# Design review: a nanobody against PtxB3

## The covered surface

The nanobody covers a patch of PtxB3, a protein from Gammaproteobacteria, made of a helical face and a neighbouring loop. The face is largely hydrophobic, with a lysine and a glutamate at one end. The loop offers another lysine, a phenylalanine and exposed backbone.

Target sequence: MTYNIWCVCGCGLGSSFALEMTAKPVLEKLGIDFSLNHTTVSEVLALKPDAIITSSSFSDAIKASASPEDAEKIITIQKFTDSNEMEEKLNKFFNHK

Starting nanobody: DVQLVESGGGLVQPGGSLRLSCAASGDTSGIFLMGWYRQAPGKQRELVATIINDGYTYYADSVKGRFTISRDNAKNTVYLQMNSLRPEDTAVYYCNALTEISDNEFPHYWGQGTLVTVSS

Co-folded model of the target and the binder:
């Protein structure tokens, strides 16, 4: 199964790229099949993602339009360049343990 | 701000090699990653390779196994070793840096580009 994973940040393309580049090696280490891209708050739910990686401020904006099921797909990152935070949160999300 | 200066472009035959260099100067303390993009005539700029401060490297599928990105942290310089060059590698190559200017805010910085032409 290929997981459809989207990064959301409204701070410009560079911030979304930082989030993607921090997430990518962690996702590869997990050994899952994935696609990783970035999009906007307004578009992300229509893309039917398996996971959404975002900041706390954009997490609230996405949740405002999300079903409870969609809200459970949101992974909130406080520091975009912190690989330890990213690894902890992605492991928790994909391993469910 | 960050300034990026590329060098090493030129004309080369198919199968040949080139080494691109990019030196970063100015306020380099916030650099999270550096990398290379390229833009062929009539096409959009595309990511070629990137290297993150922790050493992680990424390559586009079209260059994987032929191109190697490396970084000299002491000099804030990145290199792109391009081997087994093909006509489709012809493009202007741009050095890129992603720097943190505030919490989770990372503007792109770009060099002026260096032309690589692969032609028999």
């Amino acid at each position: 199964m290929t997981y459809n994973i989207w990064c959301v940040c409204g701070c410009g393309l560079g911030s979304s790229f930082a989030l993607e580049m921090t997430a990518k090696p962690v996702l590869e280490k997990l050994g899952i099949d994935f696609s990783l891209n970035h999009t906007t708050v307004s578009e992300v739910l229509a893309l039917k993602p398996d996971a959404i990686i975002t900041s706390s401020s954009f997490s609230d904006a996405i949740k405002a339009s999300a079903s409870p099921e969609d809200a459970e797909k949101i992974i909130t990152i406080q520091k975009f360049t912190d690989s330890n935070e990213m690894e902890e949160k992605l492991n928790k999300f994909f391993n469910h343990k | 701000d960050v300034q990026l200066v590329e060098s090493g472009g030129g004309l080369v035959q198919p199968g040949g090699s080139l080494r691109l260099s990019c030196a970063a100067s100015g306020d380099t303390s916030g650099i999270f990653l550096m990398g290379w993009y390229r833009q062929a005539p009539g096409k959009q700029r595309e990511l070629v390779a990137t290297i993150i401060n922790d050493g992680y490297t990424y390559y586009a599928d079209s260059v994987k196994g032929r191109f190697t990105i490396s970084r000299d942290n002491a000099k804030n310089t990145v290199y792109l070793q391009m081997n087994s060059l093909r006509p489709e590698d012809t493009a202007v190559y741009y050095c890129n840096a992603l720097t943190e200017i505030s919490d989770n805010e990372f503007p792109h910085y770009w060099g002026q580009g260096t032309l690589v032409t692969v032609s028999s």

Residues are numbered sequentially along each chain, not by an antibody scheme. All structures and all gains or losses in binding are computed predictions, unconfirmed by measurement.

At the start, the binder's Phe32 and Leu33 (CDR1), Leu47 (framework), Ile52 (CDR2) and Leu98 (CDR3) together cover target Phe17, Ala18 and Met21. CDR2 also reaches the charged end of the face, while CDR3 spans the other end and the loop. Each trial is made on, and compared with, the best design so far, called the template.

## CDR3 and the CDR2 edge

Trial 1 makes two CDR3 swaps, Glu100→Trp and Asp103→Val, and predicted affinity falls sharply. In the template, Glu100 forms a salt bridge with target Lys79, and Asp103 grazes the same lysine. The variant has no reliable modelled position, so its contacts are unknown. Replacing two acids with hydrophobic side chains beside a positive charge is a plausible cause, though neither swap is isolated.

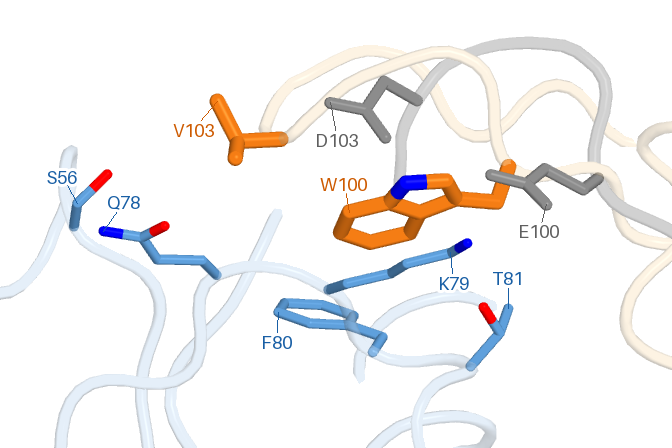
Glu100→Trp and Asp103→Val near target Gln78, Lys79 and Phe80, with old side chains in gray, new ones in orange and target residues in blue. Throughout, dashed lines are the polar contacts of just the one model drawn; the description keeps to bonds found in a majority of the models.

Trial 2 combines Leu33→Ile in CDR1 with Tyr56→Met in CDR2, and is predicted to bind far more weakly. Leu33 rests against target Phe17 and Met21. Tyr56 lies on target Pro25 and Glu28 and hydrogen-bonds to the glutamate. The variant cannot be placed with confidence, but both swaps could hurt: isoleucine branches closer to the backbone than leucine, and methionine has neither tyrosine's ring nor its hydroxyl.

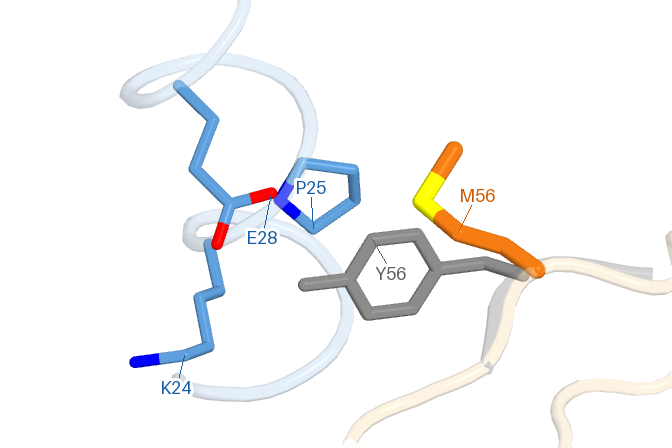
Tyr56→Met, overlaid on the template's pose, with target Lys24, Pro25 and Glu28.

In trial 3, Tyr56→Thr alone underperforms in silico. No dependable bound arrangement emerges. Threonine keeps a hydroxyl, but is probably too short to carry it to target Glu28 or to cover Pro25 as the ring does. A hydroxyl by itself does not appear to be enough here.

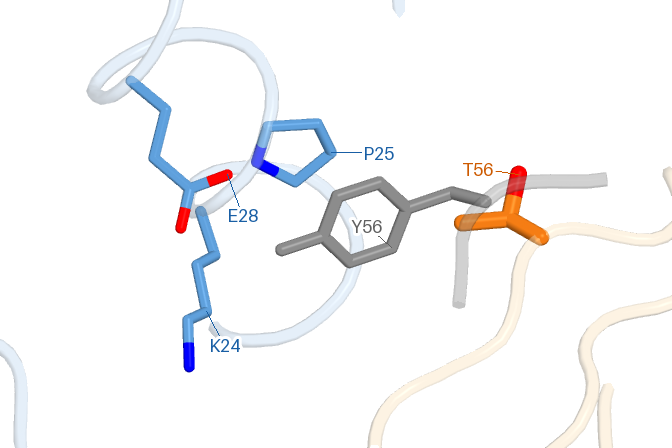
Tyr56→Thr beside target Lys24, Pro25 and Glu28.

Trial 4 pairs Tyr56→Val with Phe106→Asp, and predicted affinity falls steeply. In the template, Phe106 of CDR3 sits between helix and loop, touching target Gly14, Ser15, Ala18, Phe80 and Thr81, with a backbone hydrogen bond to Ser15. The variant's placement is uncertain. Aspartate would put a charge into a largely nonpolar recess, while valine would give up the hydrogen bond to target Glu28.

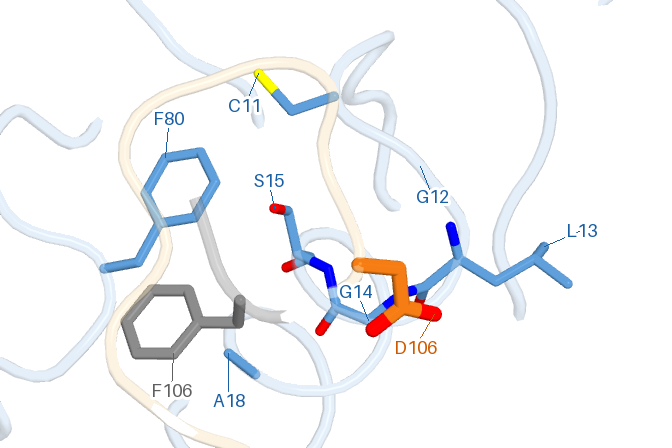
Phe106→Asp, overlaid on the template's pose, among target Gly14, Ser15, Ala18 and Phe80.

With Tyr56→Leu and Leu98→Phe, trial 5 is predicted to bind more weakly. Leu98 fits against target Gly14, Phe17 and Ala18, where a larger, rigid ring may crowd the helix. Leucine at 56 keeps hydrophobic bulk but has no side-chain donor for target Glu28. The new contacts are unresolved, and the loss cannot be divided between the swaps.

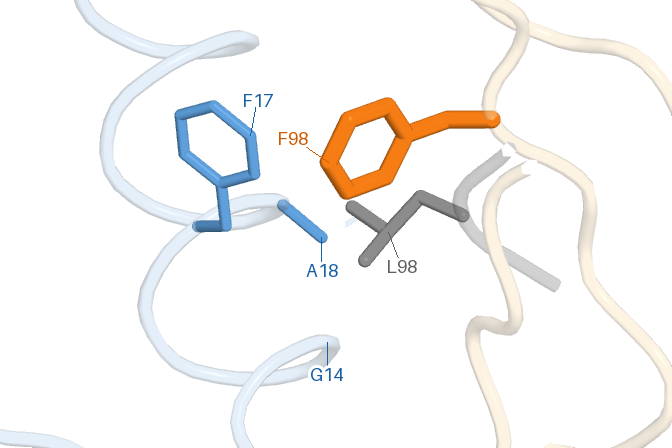
Leu98→Phe facing target Gly14, Phe17 and Ala18.

Trial 6 makes the single swap Tyr56→Lys and underperforms in silico by a wide margin. A lysine could in principle pair with target Glu28, yet no credible complex results. The flexible chain probably replaces the ring's contact with target Pro25 poorly, and nearby target Lys24 may repel it. That could explain why it fares worse than neutral threonine.

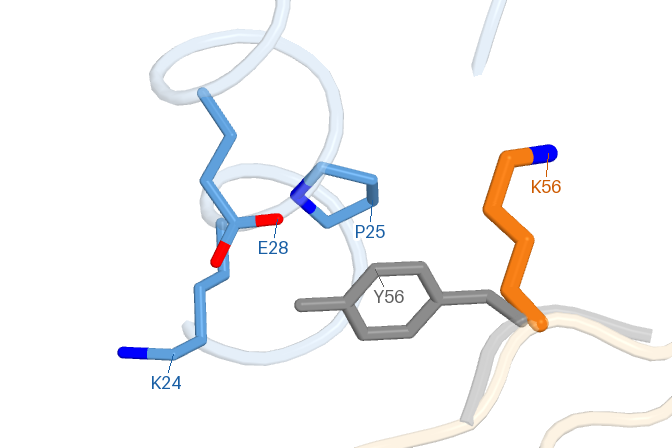
Tyr56→Lys, overlaid on the template's pose, near target Lys24, Pro25 and Glu28.

Trial 7 introduces Thr50→Ile in CDR2 and Asn104→Glu in CDR3, with a large fall in predicted affinity. Thr50 only brushes target Met21. Asn104 hydrogen-bonds to the backbone of target Gln78 and Phe80, leans on Phe80 and makes a backbone hydrogen bond to Ser15. The variant has no trustworthy pose. Glutamate, longer and charged, may fit poorly against the loop, although added bulk at 50 could also contribute.

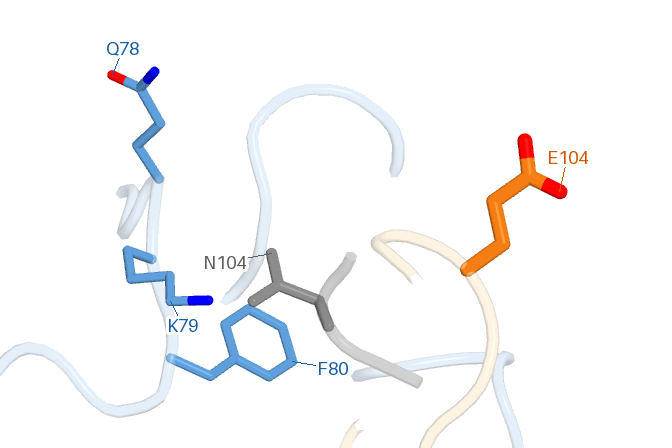
Asn104→Glu, overlaid on the template's pose, beside target Gln78, Lys79 and Phe80.

Trial 8 joins Tyr56→Lys to Phe106→Ser and is predicted to bind much more weakly. Its contacts cannot be assigned. Serine would probably leave the space between target Ala18 and Phe80 mostly empty, but the lysine swap already causes a large predicted loss alone, so this says little about position 106. The starting design remains the template.

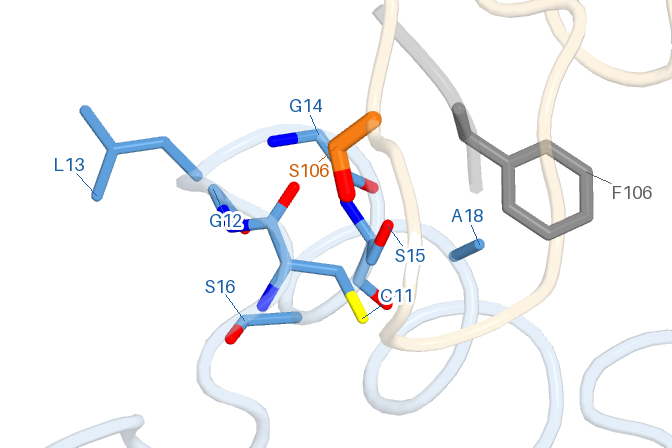
Phe106→Ser, overlaid on the template's pose, with target Gly14, Ser15 and Ala18.

## The rim of the interface

In trial 9, the CDR2 swaps Ile52→Val and Asp54→Asn together outperform the template in silico. Valine keeps isoleucine's contact with target Met21 using a smaller side chain. Asp54 has no lasting contact, whereas Asn54 just reaches target Ser83. Trimming bulk or removing a charge may ease the fit, but such small contact changes do not clearly explain the gain. Both swaps are carried forward.

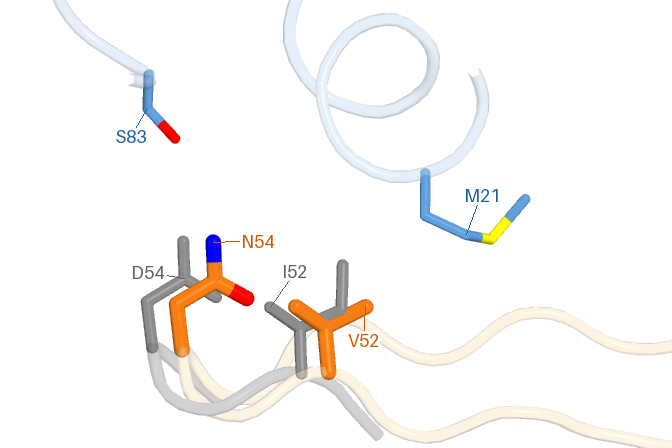
Ile52→Val and Asp54→Asn with target Met21 and Ser83.

Trial 10 makes Pro107→Val in CDR3, and predicted affinity rises. Neither residue is in steady contact with the target, and the binder's neighbouring His108 loses its contact with target Gly14, so the contacts do not account for the result. Releasing proline's backbone constraint may let the loop settle more comfortably. Val107 joins the template.

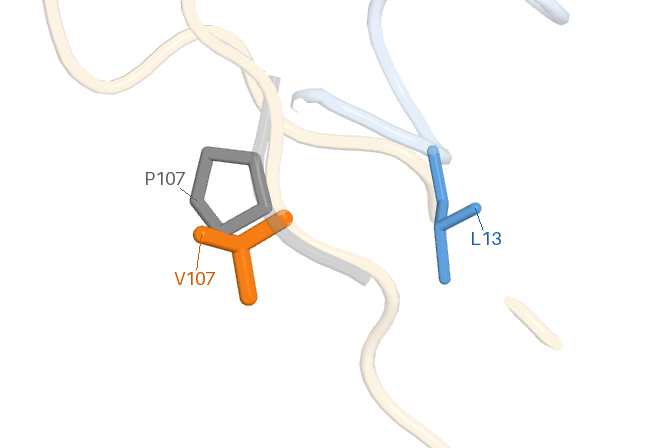
Pro107→Val near target Leu13.

Trial 11, Thr57→Ile in CDR2, leaves predicted affinity about the same. Although it lies between the binder's contacting Tyr56 and Tyr58, position 57 does not engage the target with either side chain. The added hydrophobic surface presumably has nothing to cover, and the template keeps Thr57.

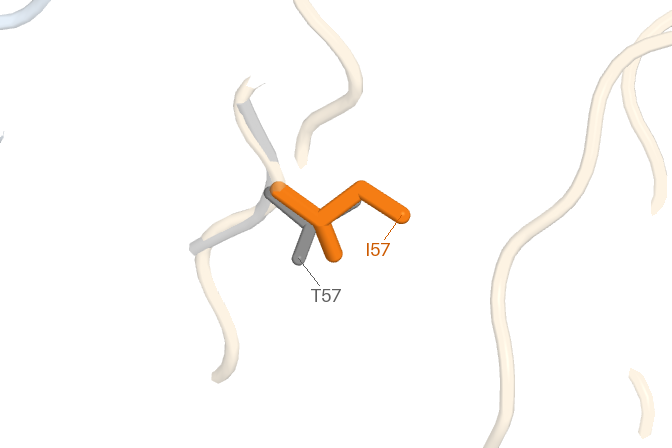
Thr57→Ile, with no target residue close enough to be drawn.

## The CDR3 tip and the charged end of the helix

Trial 12 enlarges two aromatics, Tyr56→Trp and Phe106→Trp, and underperforms heavily in silico. The template's rings lie on target Pro25 and Glu28 and in the recess by Ala18 and Phe80, respectively. The variant finds no convincing position. Tryptophan may be too large or differently shaped at either site, which suggests that keeping both positions aromatic is not sufficient.

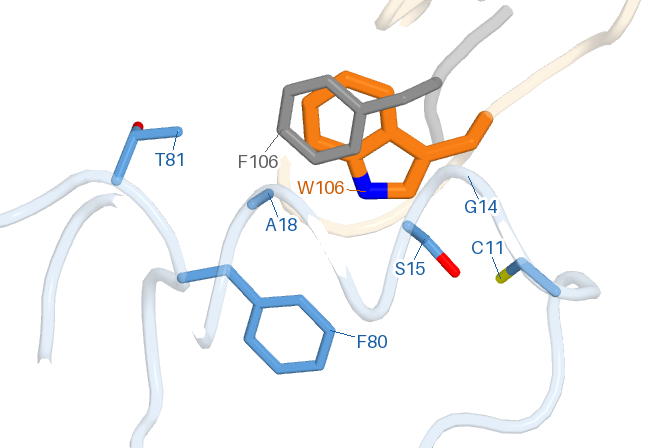
Phe106→Trp among target Gly14, Ser15, Ala18, Phe80 and Thr81.

Trial 13 combines Tyr58→Glu in CDR2 with Asn104→Thr in CDR3, and is predicted to bind more tightly. Glu58 still lies against target Lys24 and adds a salt bridge to it, despite approaching the like charge of target Glu28. Thr104 keeps the backbone hydrogen bond to target Ser15 and the packing against Phe80, but gives up asparagine's hydrogen bonds to the loop backbone.

Next to it, the binder's Asp103 now rests on target Lys79, forms a salt bridge with it and makes a backbone-to-backbone hydrogen bond with Phe80. A shorter residue at 104 may allow this closer approach. Either swap could supply the gain, and both enter the template.

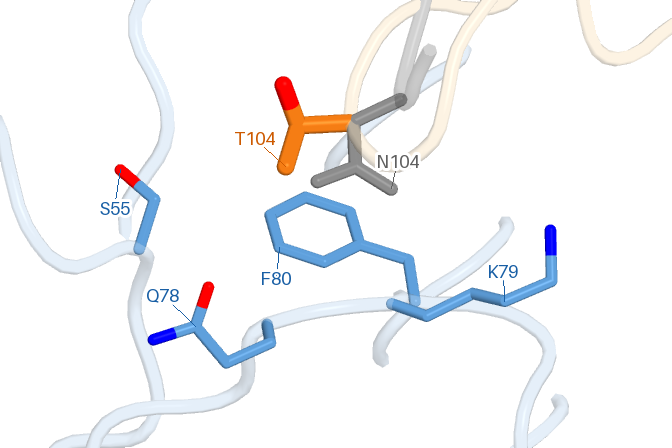
Asn104→Thr beside target Ser55, Gln78, Lys79 and Phe80.

Trial 14 makes Glu58→Tyr and Glu105→Asp, with essentially no change in predicted affinity. The restored tyrosine trades the salt bridge for packing against target Met21 and Lys24. In CDR3, Glu105 lies against target Cys11, while the shorter aspartate only skims Ser15. Position 58 seems to accept either charge pairing or aromatic packing, although the two swaps could offset each other. Neither is kept.

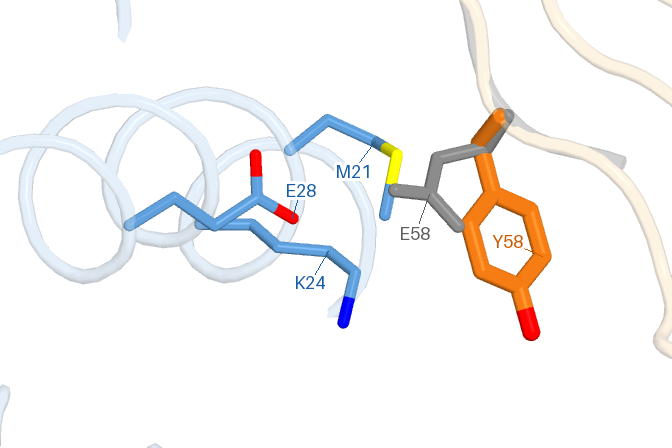
Glu58→Tyr with target Met21, Lys24 and Glu28.

With Tyr56→Arg and Thr104→Pro in trial 15, predicted affinity falls a long way. The complex is too uncertain for contacts to be read. Arginine, like lysine, would replace the ring on target Pro25 with a positive charge near Lys24. Proline restricts the backbone and lacks an amide hydrogen, so it could disturb how CDR3 meets target Ser15 and Phe80. Either change may be responsible.

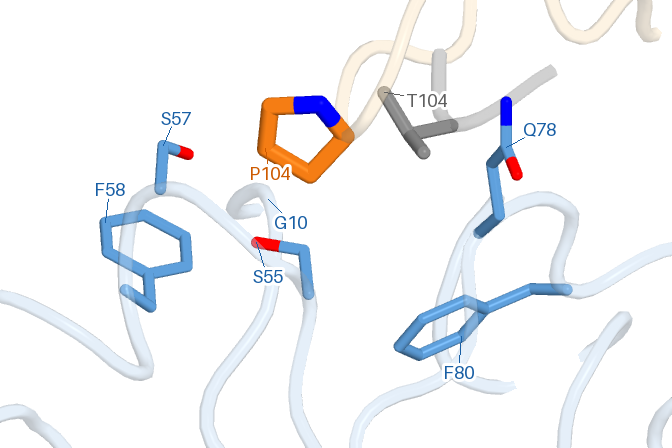
Thr104→Pro near target Ser55, Gln78 and Phe80.

Trial 16, the single swap Thr104→Val, performs on a par with the template in silico. Valine has nearly threonine's shape and preserves both the backbone hydrogen bond to target Ser15 and the contact with Phe80. The hydroxyl therefore appears dispensable, with compact shape and backbone geometry likely mattering more. Thr104 stays.

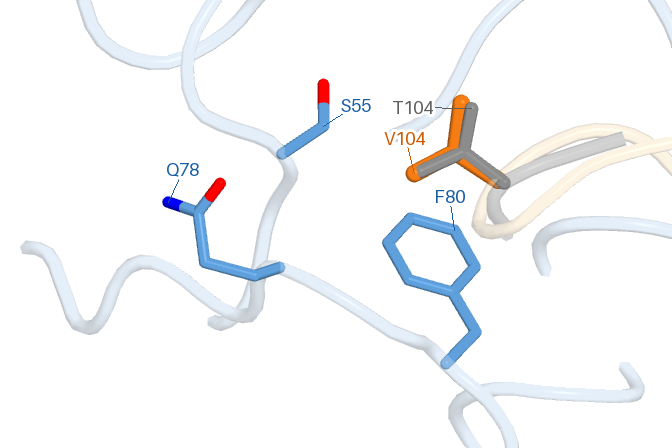
Thr104→Val beside target Ser55, Gln78 and Phe80.

Trial 17 pairs Thr104→Pro with Phe106→Asn and is predicted to bind far more weakly. No well-defined complex is obtained. Asparagine is smaller and more polar than the ring that contacts target Gly14, Ala18 and Phe80, and proline may distort the backbone that bonds to Ser15. Neither swap is tested alone, so their shares are unknown.

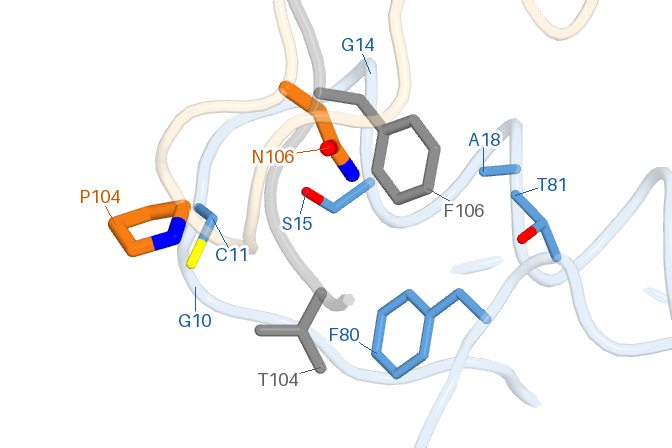
Phe106→Asn and Thr104→Pro, overlaid on the template's pose, with target Gly14, Ser15, Ala18 and Phe80.

## The interface as a whole

The best design is that of trial 13, which carries Ile52→Val, Asp54→Asn, Tyr58→Glu, Asn104→Thr and Pro107→Val. It is predicted to bind far more tightly than the starting nanobody, and its interface is modelled with confidence.

Final sequence: DVQLVESGGGLVQPGGSLRLSCAASGDTSGIFLMGWYRQAPGKQRELVATIVNNGYTEYADSVKGRFTISRDNAKNTVYLQMNSLRPEDTAVYYCNALTEISDTEFVHYWGQGTLVTVSS

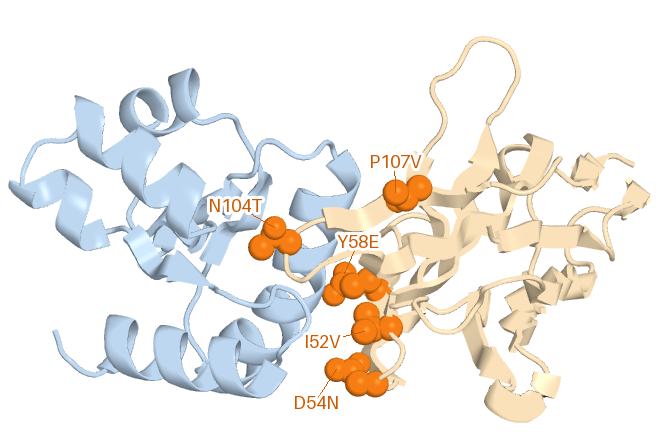
The final complex, with the target in pale blue, the binder in pale orange and side chains that differ from the start as orange spheres.

The predictions favor a binder that covers target Phe17, Ala18 and Met21 with mostly hydrophobic side chains, here Phe32, Leu33, Leu47, Thr50 and Leu98. They favor tyrosine at 56, where the ring and hydroxyl suit target Pro25 and Glu28. Every variant lacking it underperforms in silico, including the single swaps to threonine and lysine. Phenylalanine appears to suit 106, between helix and loop, although its replacements all come with a second swap.

Around this core, the favored design places acids at 100 and 103 opposite target Lys79, and a compact neutral residue at 104, where threonine and valine serve about equally. Glutamate or tyrosine at 58 seems acceptable against target Lys24. Valine is preferred to proline at 107 despite making no steady contact, and Val52 and Asn54 are supported as a pair.

The predictions argue most directly against a short or positively charged side chain at 56. On the weaker evidence of paired swaps, they also discourage polar residues or tryptophan at 106, proline or glutamate at 104, and removing both acids that face target Lys79.